The surface this binder covered was mostly helical: a small hydrophobic patch bordered by charged side chains, many of them arginine and lysine. It belonged to the small ribosomal subunit protein uS4 of Methanocorpusculum labreanum.

The target sequence was: MGYPGKNTKQYSSPKRRFEKSRIESERVLAITYGLRNKREIWRATEVLRKHRSGAREVLAMTSSIGEAPKTIARRDELVGTLQRYGLLGPDAAMDNILSLKVEDILERRLQTIVYRKGLARSPKQARQLITHGHIAINGQRVSVPSYMVSIAEEAGIMYYATSSLGDEANGERQRIMNQRA

The starting design, a 65-residue minibinder, was: DEEEEKEEEIAQTSMRNLLRPAVERRDERAIRRALDDAIEVLREHFSEEIVRRAAARVLAAIEAQ

A model of the two together, with the target as the first chain:
């Protein structure tokens, strides 16, 4: 199994240093958001990359041909989508898209919002409740923890109608809602 | 020693993030339960000493508010 030096450098190199810092920040993200693996982080990072790439494209179009109807249409589509998903405020500019972080994407996961709303005691429990079919959006069961929640959907997140947790007398629900001693 | 500081910082950051909903509700019982749950989560990732120190520091910061 492995030999001394197969990763080759005895001293911190820029590549190793960047890899170590990245591993540490991914570790915080996985713990914080209750993620099962690095692929969930990488998927969120890719979503962020696509949004940032779209913003750069619009800015380049603006520099090249100004605020032509095509440039405005592309800008409005991008901004409107991000506002719908709660990633931009109603008055945000294109530069705000470039300031987005992967944490902003992860905050819009159903798993995270279930936890933030107090329907679960932890991100881990939120994941379990979702995968076991206890969570609904506007009455429809959603069992995907990574489901990206729009602003309009956020108020409709609740326990699924036939879940035992939908009963206020249920002991586990009371533990979650009231943090019963 | 720099590594231990980084481990503790990661643990503190993770714990603060896990406690945020309870702290925002300003519900002392919810904060205590969330802290217990967060400690169990952190024990999967950090040494007992680091978890203990992170918990103590995060709790102290909450009480100072």
């Amino acid at each position: 199994m492995g030999y001394p030096g197969k990763n080759t450098k005895q001293y911190s190199s820029p590549k190793r240093r960047f890899e170590k810092s990245r591993i540490e920040s991914e570790r915080v993200l996985a713990i914080t958001y209750g993620l099962r693996n690095k692929r969930e982080i990488w998927r969120a990072t890719e979503v962020l990359r696509k949004h940032r790439s779209g913003a750069r494209e619009v800015l380049a179009m603006t520099s090249s041909i100004g605020e032509a109807p095509k440039t405005i249409a592309r800008r409005d589509e991008l901004v409107g989508t991000l506002q719908r998903y709660g990633l931009l405020g109603p008055d945000a500019a294109m530069d705000n898209i470039l300031s987005l972080k992967v944490e902003d994407i992860l905050e819009r996961r159903l798993q995270t919002i279930v936890y933030r709303k107090g329907l679960a005691r932890s991100p881990k429990q939120a994941r379990q409740l979702i995968t076991h079919g206890h969570i609904a959006i506007n009455g429809q069961r959603v069992s995907v923890p990574s489901y990206m929640v729009s602003i309009a959907e956020e108020a409709g997140i609740m326990y699924y109608a036939t879940s035992s947790l939908g009963d206020e007398a249920n002991g586990e629900r009371q533990r979650i809602m009231n943090q019963r001693a | 020693d720099e590594e231990e500081e980084k481990e503790e910082e990661i643990a503190q950051t993770s714990m603060r993030n896990l406690l945020r909903p309870a702290v925002e509700r300003r519900d002392e019982r919810a904060i205590r339960r969330a802290l217990d749950d967060a400690i169990e989560v952190l024990r999967e990732h950090f040494s007992e000493e680091i978890v203990r120190r992170a918990a103590a520091r995060v709790l102290a910061a909450i009480e100072a508010q």

None of these binders was made or assayed; every structure and every effect on binding was a prediction.

The first design made the change E9S, and predicted binding improved. Neither glutamate nor serine at this spot in the binder's first helix kept a steady contact with the target. Binder D37 gained packing against target R121, but the contacts gave no clear explanation. S9 was carried into the working design.

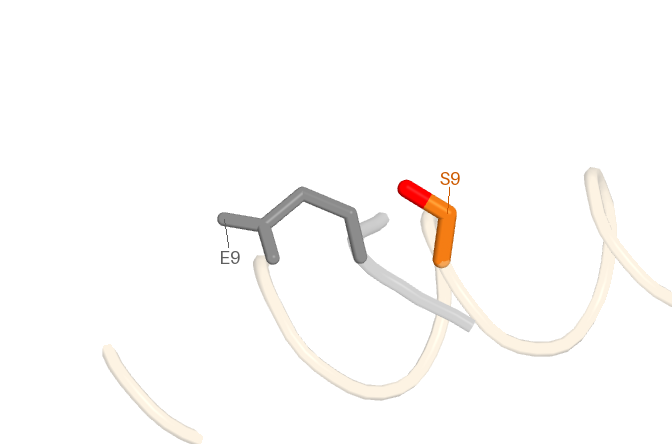
E9S, with no target residue near enough to draw; close-ups show old side chains in gray, new ones in orange and target residues in blue. Only one of the repeated predictions is pictured each time, with dashes for its possible hydrogen bonds; the text follows the consensus of the predictions, so the two can differ.

Next came K6S, and the binder was more likely to bind, by the model. The lysine, also in the first helix, had sat near target K20, positive beside positive. Serine instead hydrogen-bonded to target E24. Trading a repulsion for a hydrogen bond probably helped, and S6 was kept.

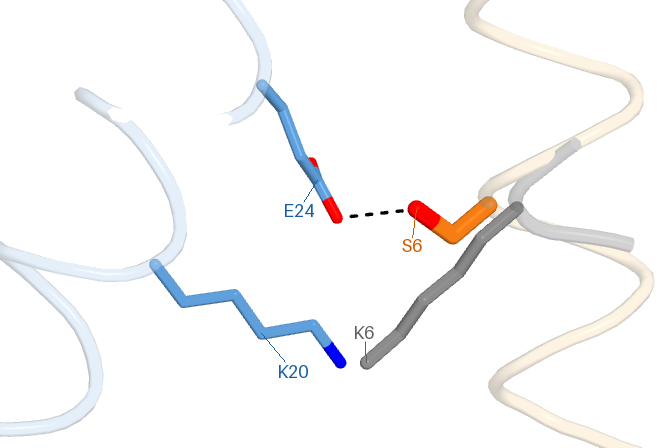
K6S, with target K20 and E24.

With N17F, predicted binding was reduced. Further along the first helix, asparagine had both packed against target T32 and hydrogen-bonded to it. Phenylalanine kept only the packing, and may have been too bulky for the site. N17 stayed.

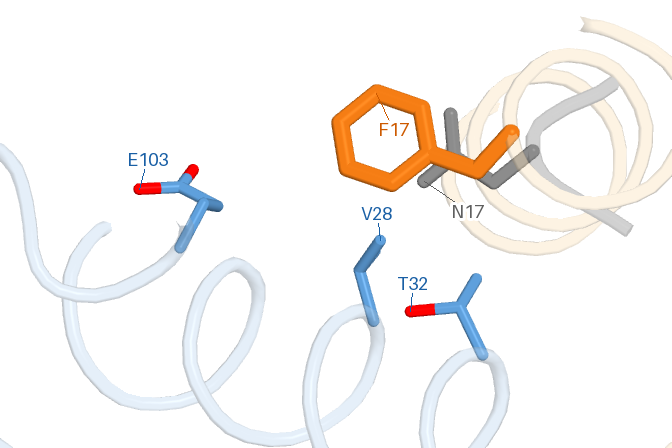
N17F, with target V28, T32 and E103.

V41R, in the second helix, greatly reduced predicted binding. Valine had just grazed target I31 and S122. Arginine hydrogen-bonded to S122 but brought its charge close to target R121. That repulsion and the added bulk plausibly outweighed the gains, which included a salt bridge from binder E40 to the same R121. The change was dropped.

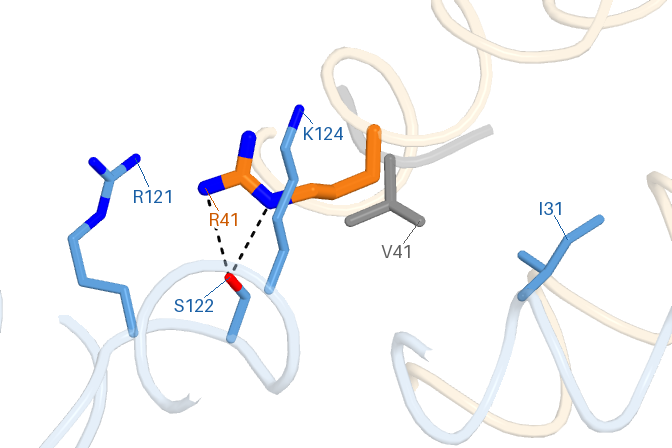
V41R, with target I31, R121, S122 and K124.

Pairing N17F with A30Q made the binder less likely to bind, by the model. The ring lay against target V28 and T32, without asparagine's hydrogen bond, while Q30 in the binder's second helix only brushed target M177 and N178. The outcome resembled N17F alone, and neither change was kept.

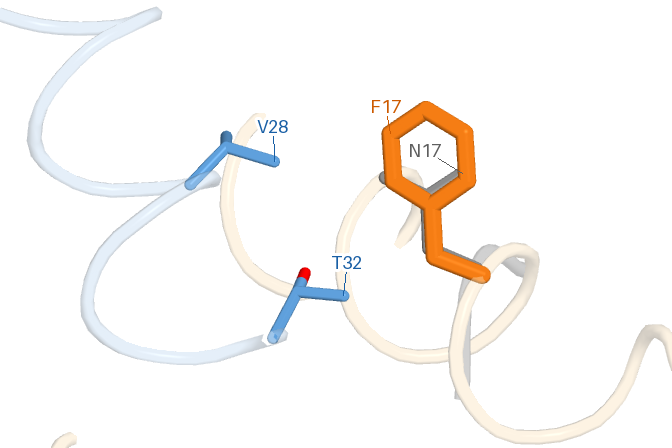
N17F in the paired design, with target V28 and T32.

T13Y and F46Q came together, and predicted binding improved. In the first helix, tyrosine rested on target V28 as threonine had. In the loop after the second helix, phenylalanine had packed against target R27 and I31, whereas glutamine scarcely reached R27. Elsewhere, binder L18 gained a backbone hydrogen bond to target R116, and binder E40 and V41 settled against target Q179 and Y115, respectively. This design alone could not divide the credit. Both changes joined the working design.

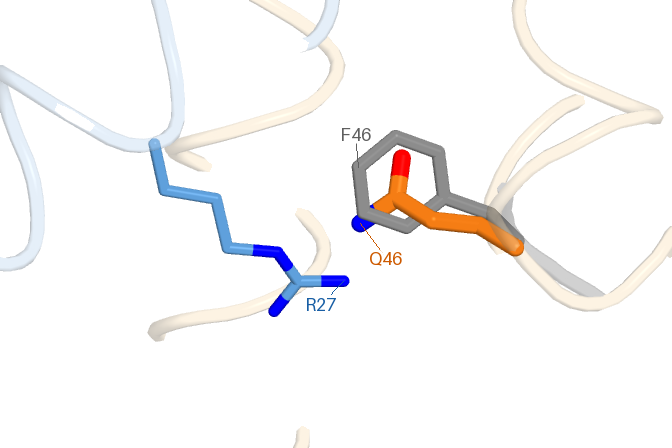
F46Q, with target R27 and the old binder laid onto the new pose.

The reversal Q46F sharply reduced predicted binding. Phenylalanine regained target I31, but binder S14 lost its packing there, and binder L18 and P21 lost their respective hydrogen bond and packing with target R116. The ring may have shifted the first helix on the target. Glutamine therefore mattered, at least alongside binder Y13, despite touching so little, and it stayed.

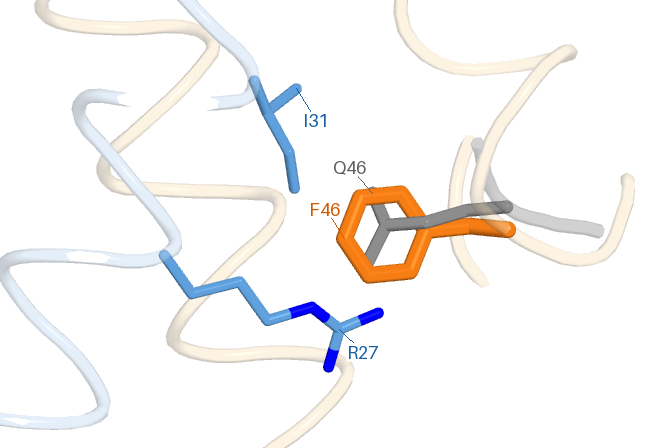
Q46F, with target R27 and I31.

With P21T and R52E, the binder was far less likely to bind, by the model. Proline in the first helix had leaned on target R116, which threonine hardly met. Position 52, in the third helix, had no lasting target contact with either charge. Lost packing or an effect within the binder could have been responsible, and both changes were discarded.

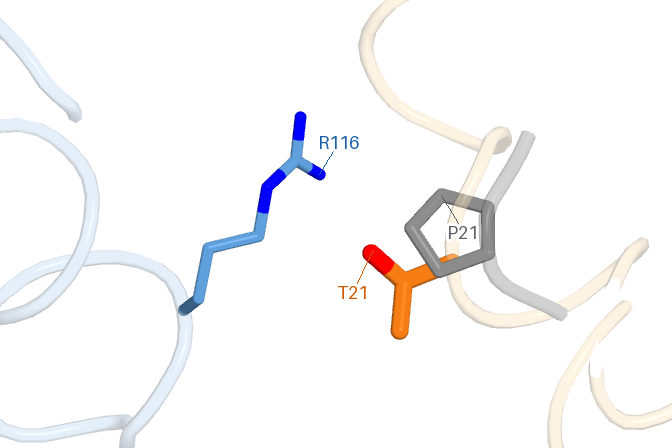
P21T, with target R116.

R16E with A30Q left predicted binding essentially unchanged. Neither position held a steady target contact before or after. Binder R33 gained hydrogen bonds to the backbone of target R180 and A181 without evident benefit, and the working design stood.

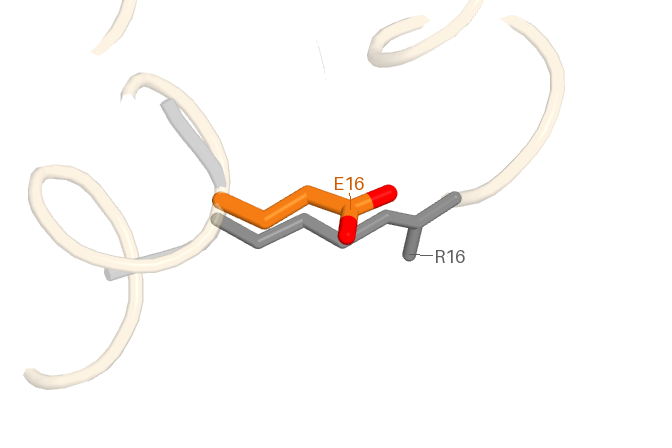
R16E, with no target residue close enough to show.

Combining Y13L and H45D reduced predicted binding by a large margin. Leucine still lay on target V28. Aspartate, at the end of the second helix, kept histidine's contact with target I31 and added a salt bridge to target K124, while binder E44 lost its packing against that lysine. The blame could not be assigned to either change, and both were set aside.

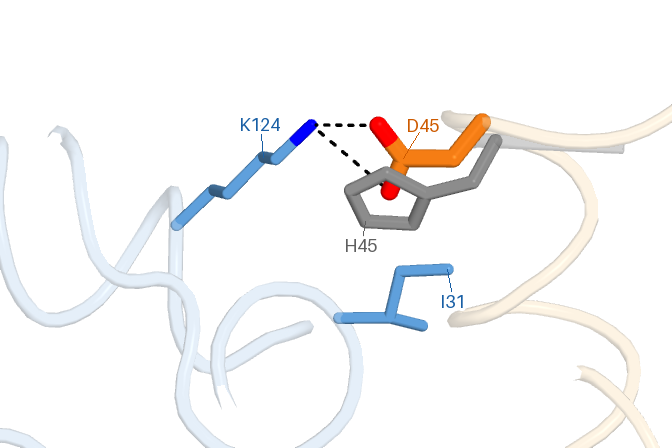
H45D, with target I31 and K124.

H45R made the binder much less likely to bind, by the model. Arginine stayed against target I31 and hydrogen-bonded to the backbone of target A30 and L35, but binder S14 lost its packing on I31. The long, charged side chain may have disturbed the fit around that isoleucine. Histidine remained.

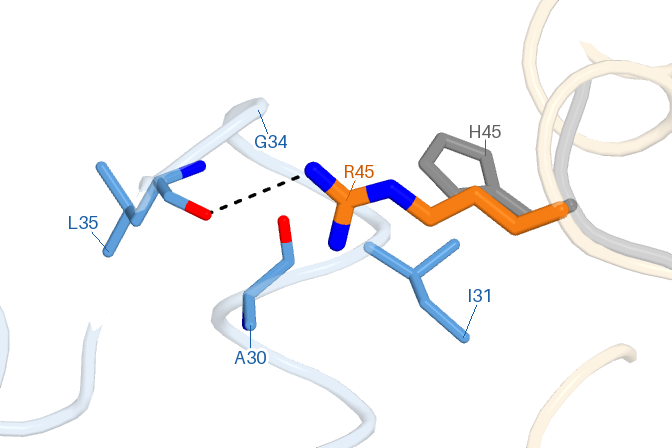
H45R, with target A30, I31, G34 and L35.

With H45E, predicted binding was reduced, though less severely. Like aspartate, glutamate touched target I31 and formed a salt bridge with K124, and binder E44 again lost its packing there. Since either charge fared worse, the site seemed to prefer a compact, largely neutral ring. The change was not kept.

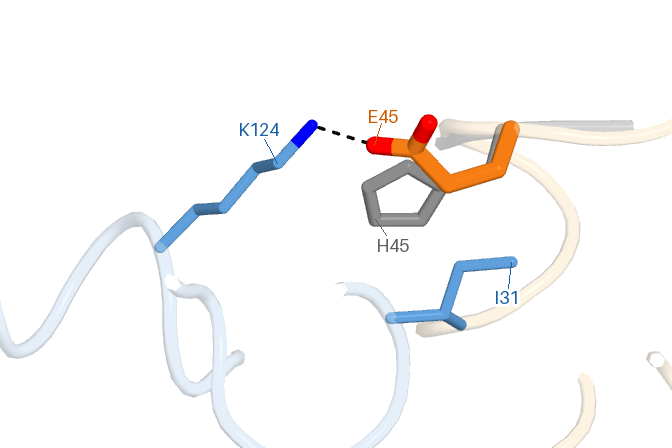
H45E, with target I31 and K124.

After D37N, in the second helix, predicted binding was about the same. Aspartate's salt bridge to target R180 gave way to hydrogen bonds with target Y115, Q179 and the backbone of R121, while binder L18 and P21 lost contacts with target R116. Gains and losses apparently balanced, and the working design retained D37.

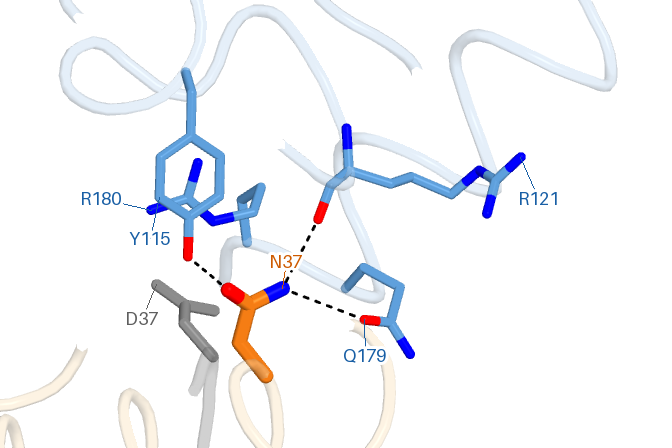
D37N, with target Y115, R121, Q179 and R180.

I10H greatly reduced predicted binding. From the first helix, isoleucine had nestled among target E24, R27 and V28; with histidine, the binder could not be placed reliably. A branched hydrocarbon probably suited the valine and the carbon stems of its charged neighbours better than a polar ring did. I10 stayed.

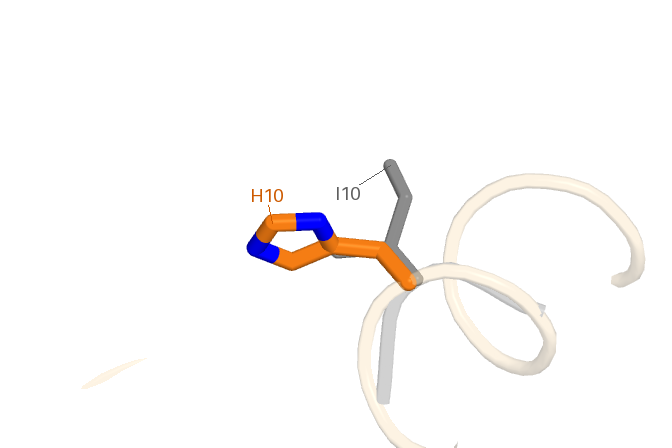
I10H, with the old binder laid onto the new pose and no target residue near enough to draw.

L18Q left the binder far less likely to bind, by the model. Leucine, in the first helix, had packed against target T32 and made a backbone hydrogen bond to target R116. The glutamine version had no dependable placement. Because glutamine offers the same backbone, losing the hydrophobic side chain was the likelier cause. Leucine was retained.

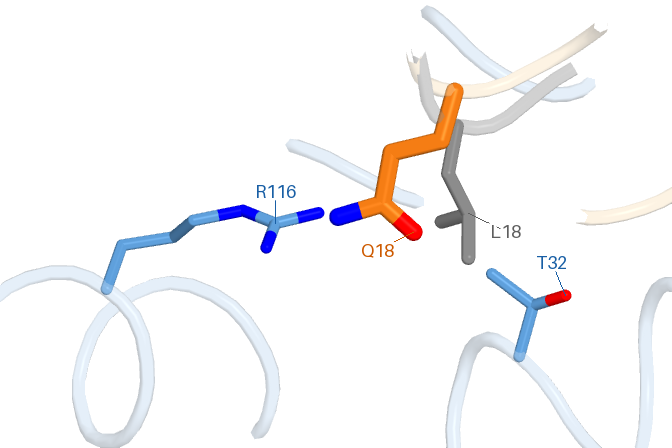
L18Q, with target T32 and R116 and the old binder overlaid on the new pose.

The change N17Q reduced predicted binding. Asparagine had rested on target T32; glutamine also reached target Y33 and E103, hydrogen-bonding to the tyrosine. These added contacts did not explain the loss, although, together with phenylalanine, the result suggested a preference for a shorter side chain. N17 again stayed.

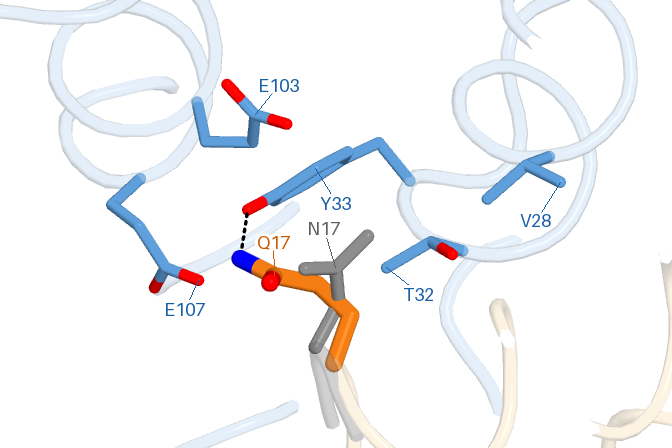
N17Q, with target V28, T32, Y33, E103 and E107.

With S14I, predicted binding was steeply reduced. Serine, in the middle of the first helix, had hydrogen-bonded to the backbone of target V28 and sat against I31. Isoleucine, larger and lacking a hydroxyl, left the binder's position uncertain, perhaps because it prevented so close an approach. It was dropped.

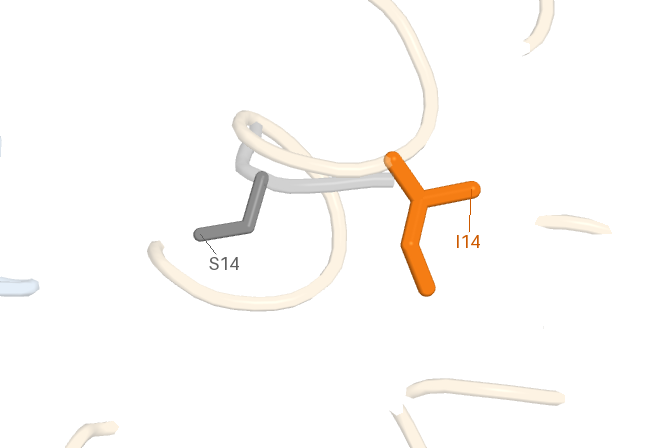
S14I, with the old binder overlaid on the new pose and no target residue close enough to show.

E2D together with S14I also greatly reduced predicted binding. Binder E2, near the start of the first helix, had made no steady target contact, and again no trustworthy arrangement emerged. Replacing the serine had been enough to do this alone, and neither change was adopted.

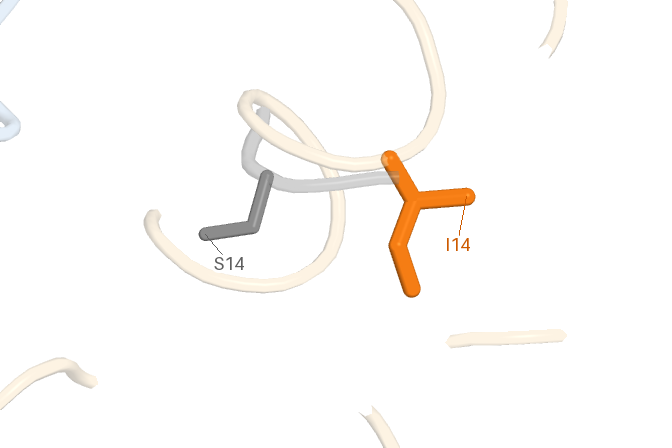
S14I in the design with E2D, with the old binder laid onto the new pose and no target residue within drawing range.

The best design overall carried E9S, K6S, T13Y and F46Q, and by the model it was far more likely to bind than the start, with a confidently predicted interface.

Its sequence was: DEEEESEESIAQYSMRNLLRPAVERRDERAIRRALDDAIEVLREHQSEEIVRRAAARVLAAIEAQ

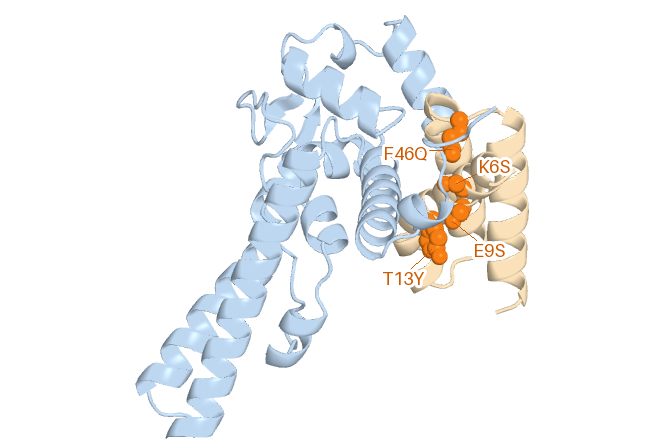
The whole final complex, with the target in pale blue, the binder in pale orange and side chains that differ from the start as orange spheres.

So what did this target want? The predictions favored a first helix lying along the target from E24 to T32, with hydrophobic I10 and L18, small hydrogen-bonding serines at 6 and 14, and a compact asparagine at 17. Binder E7 paired with target R27, while binder Y13 and P21 covered target V28 and R116, though none of these was changed alone. In the second helix, the predictions favored valine at 41, against target Y115, S122 and P123, and histidine at 45, sharing target I31 with binder L42. Position 37 accepted aspartate or asparagine, and loop position 46 did better with polar glutamine than with phenylalanine.

The predictions disfavored positive charge beside target K20 or R121, polar replacements at binder positions 10 and 18, extra bulk at 14 and 17, and either charge at 45. New hydrogen bonds and salt bridges often came with reduced predicted binding, so preserving the close fit around target V28, I31 and T32 appeared to be the better guide.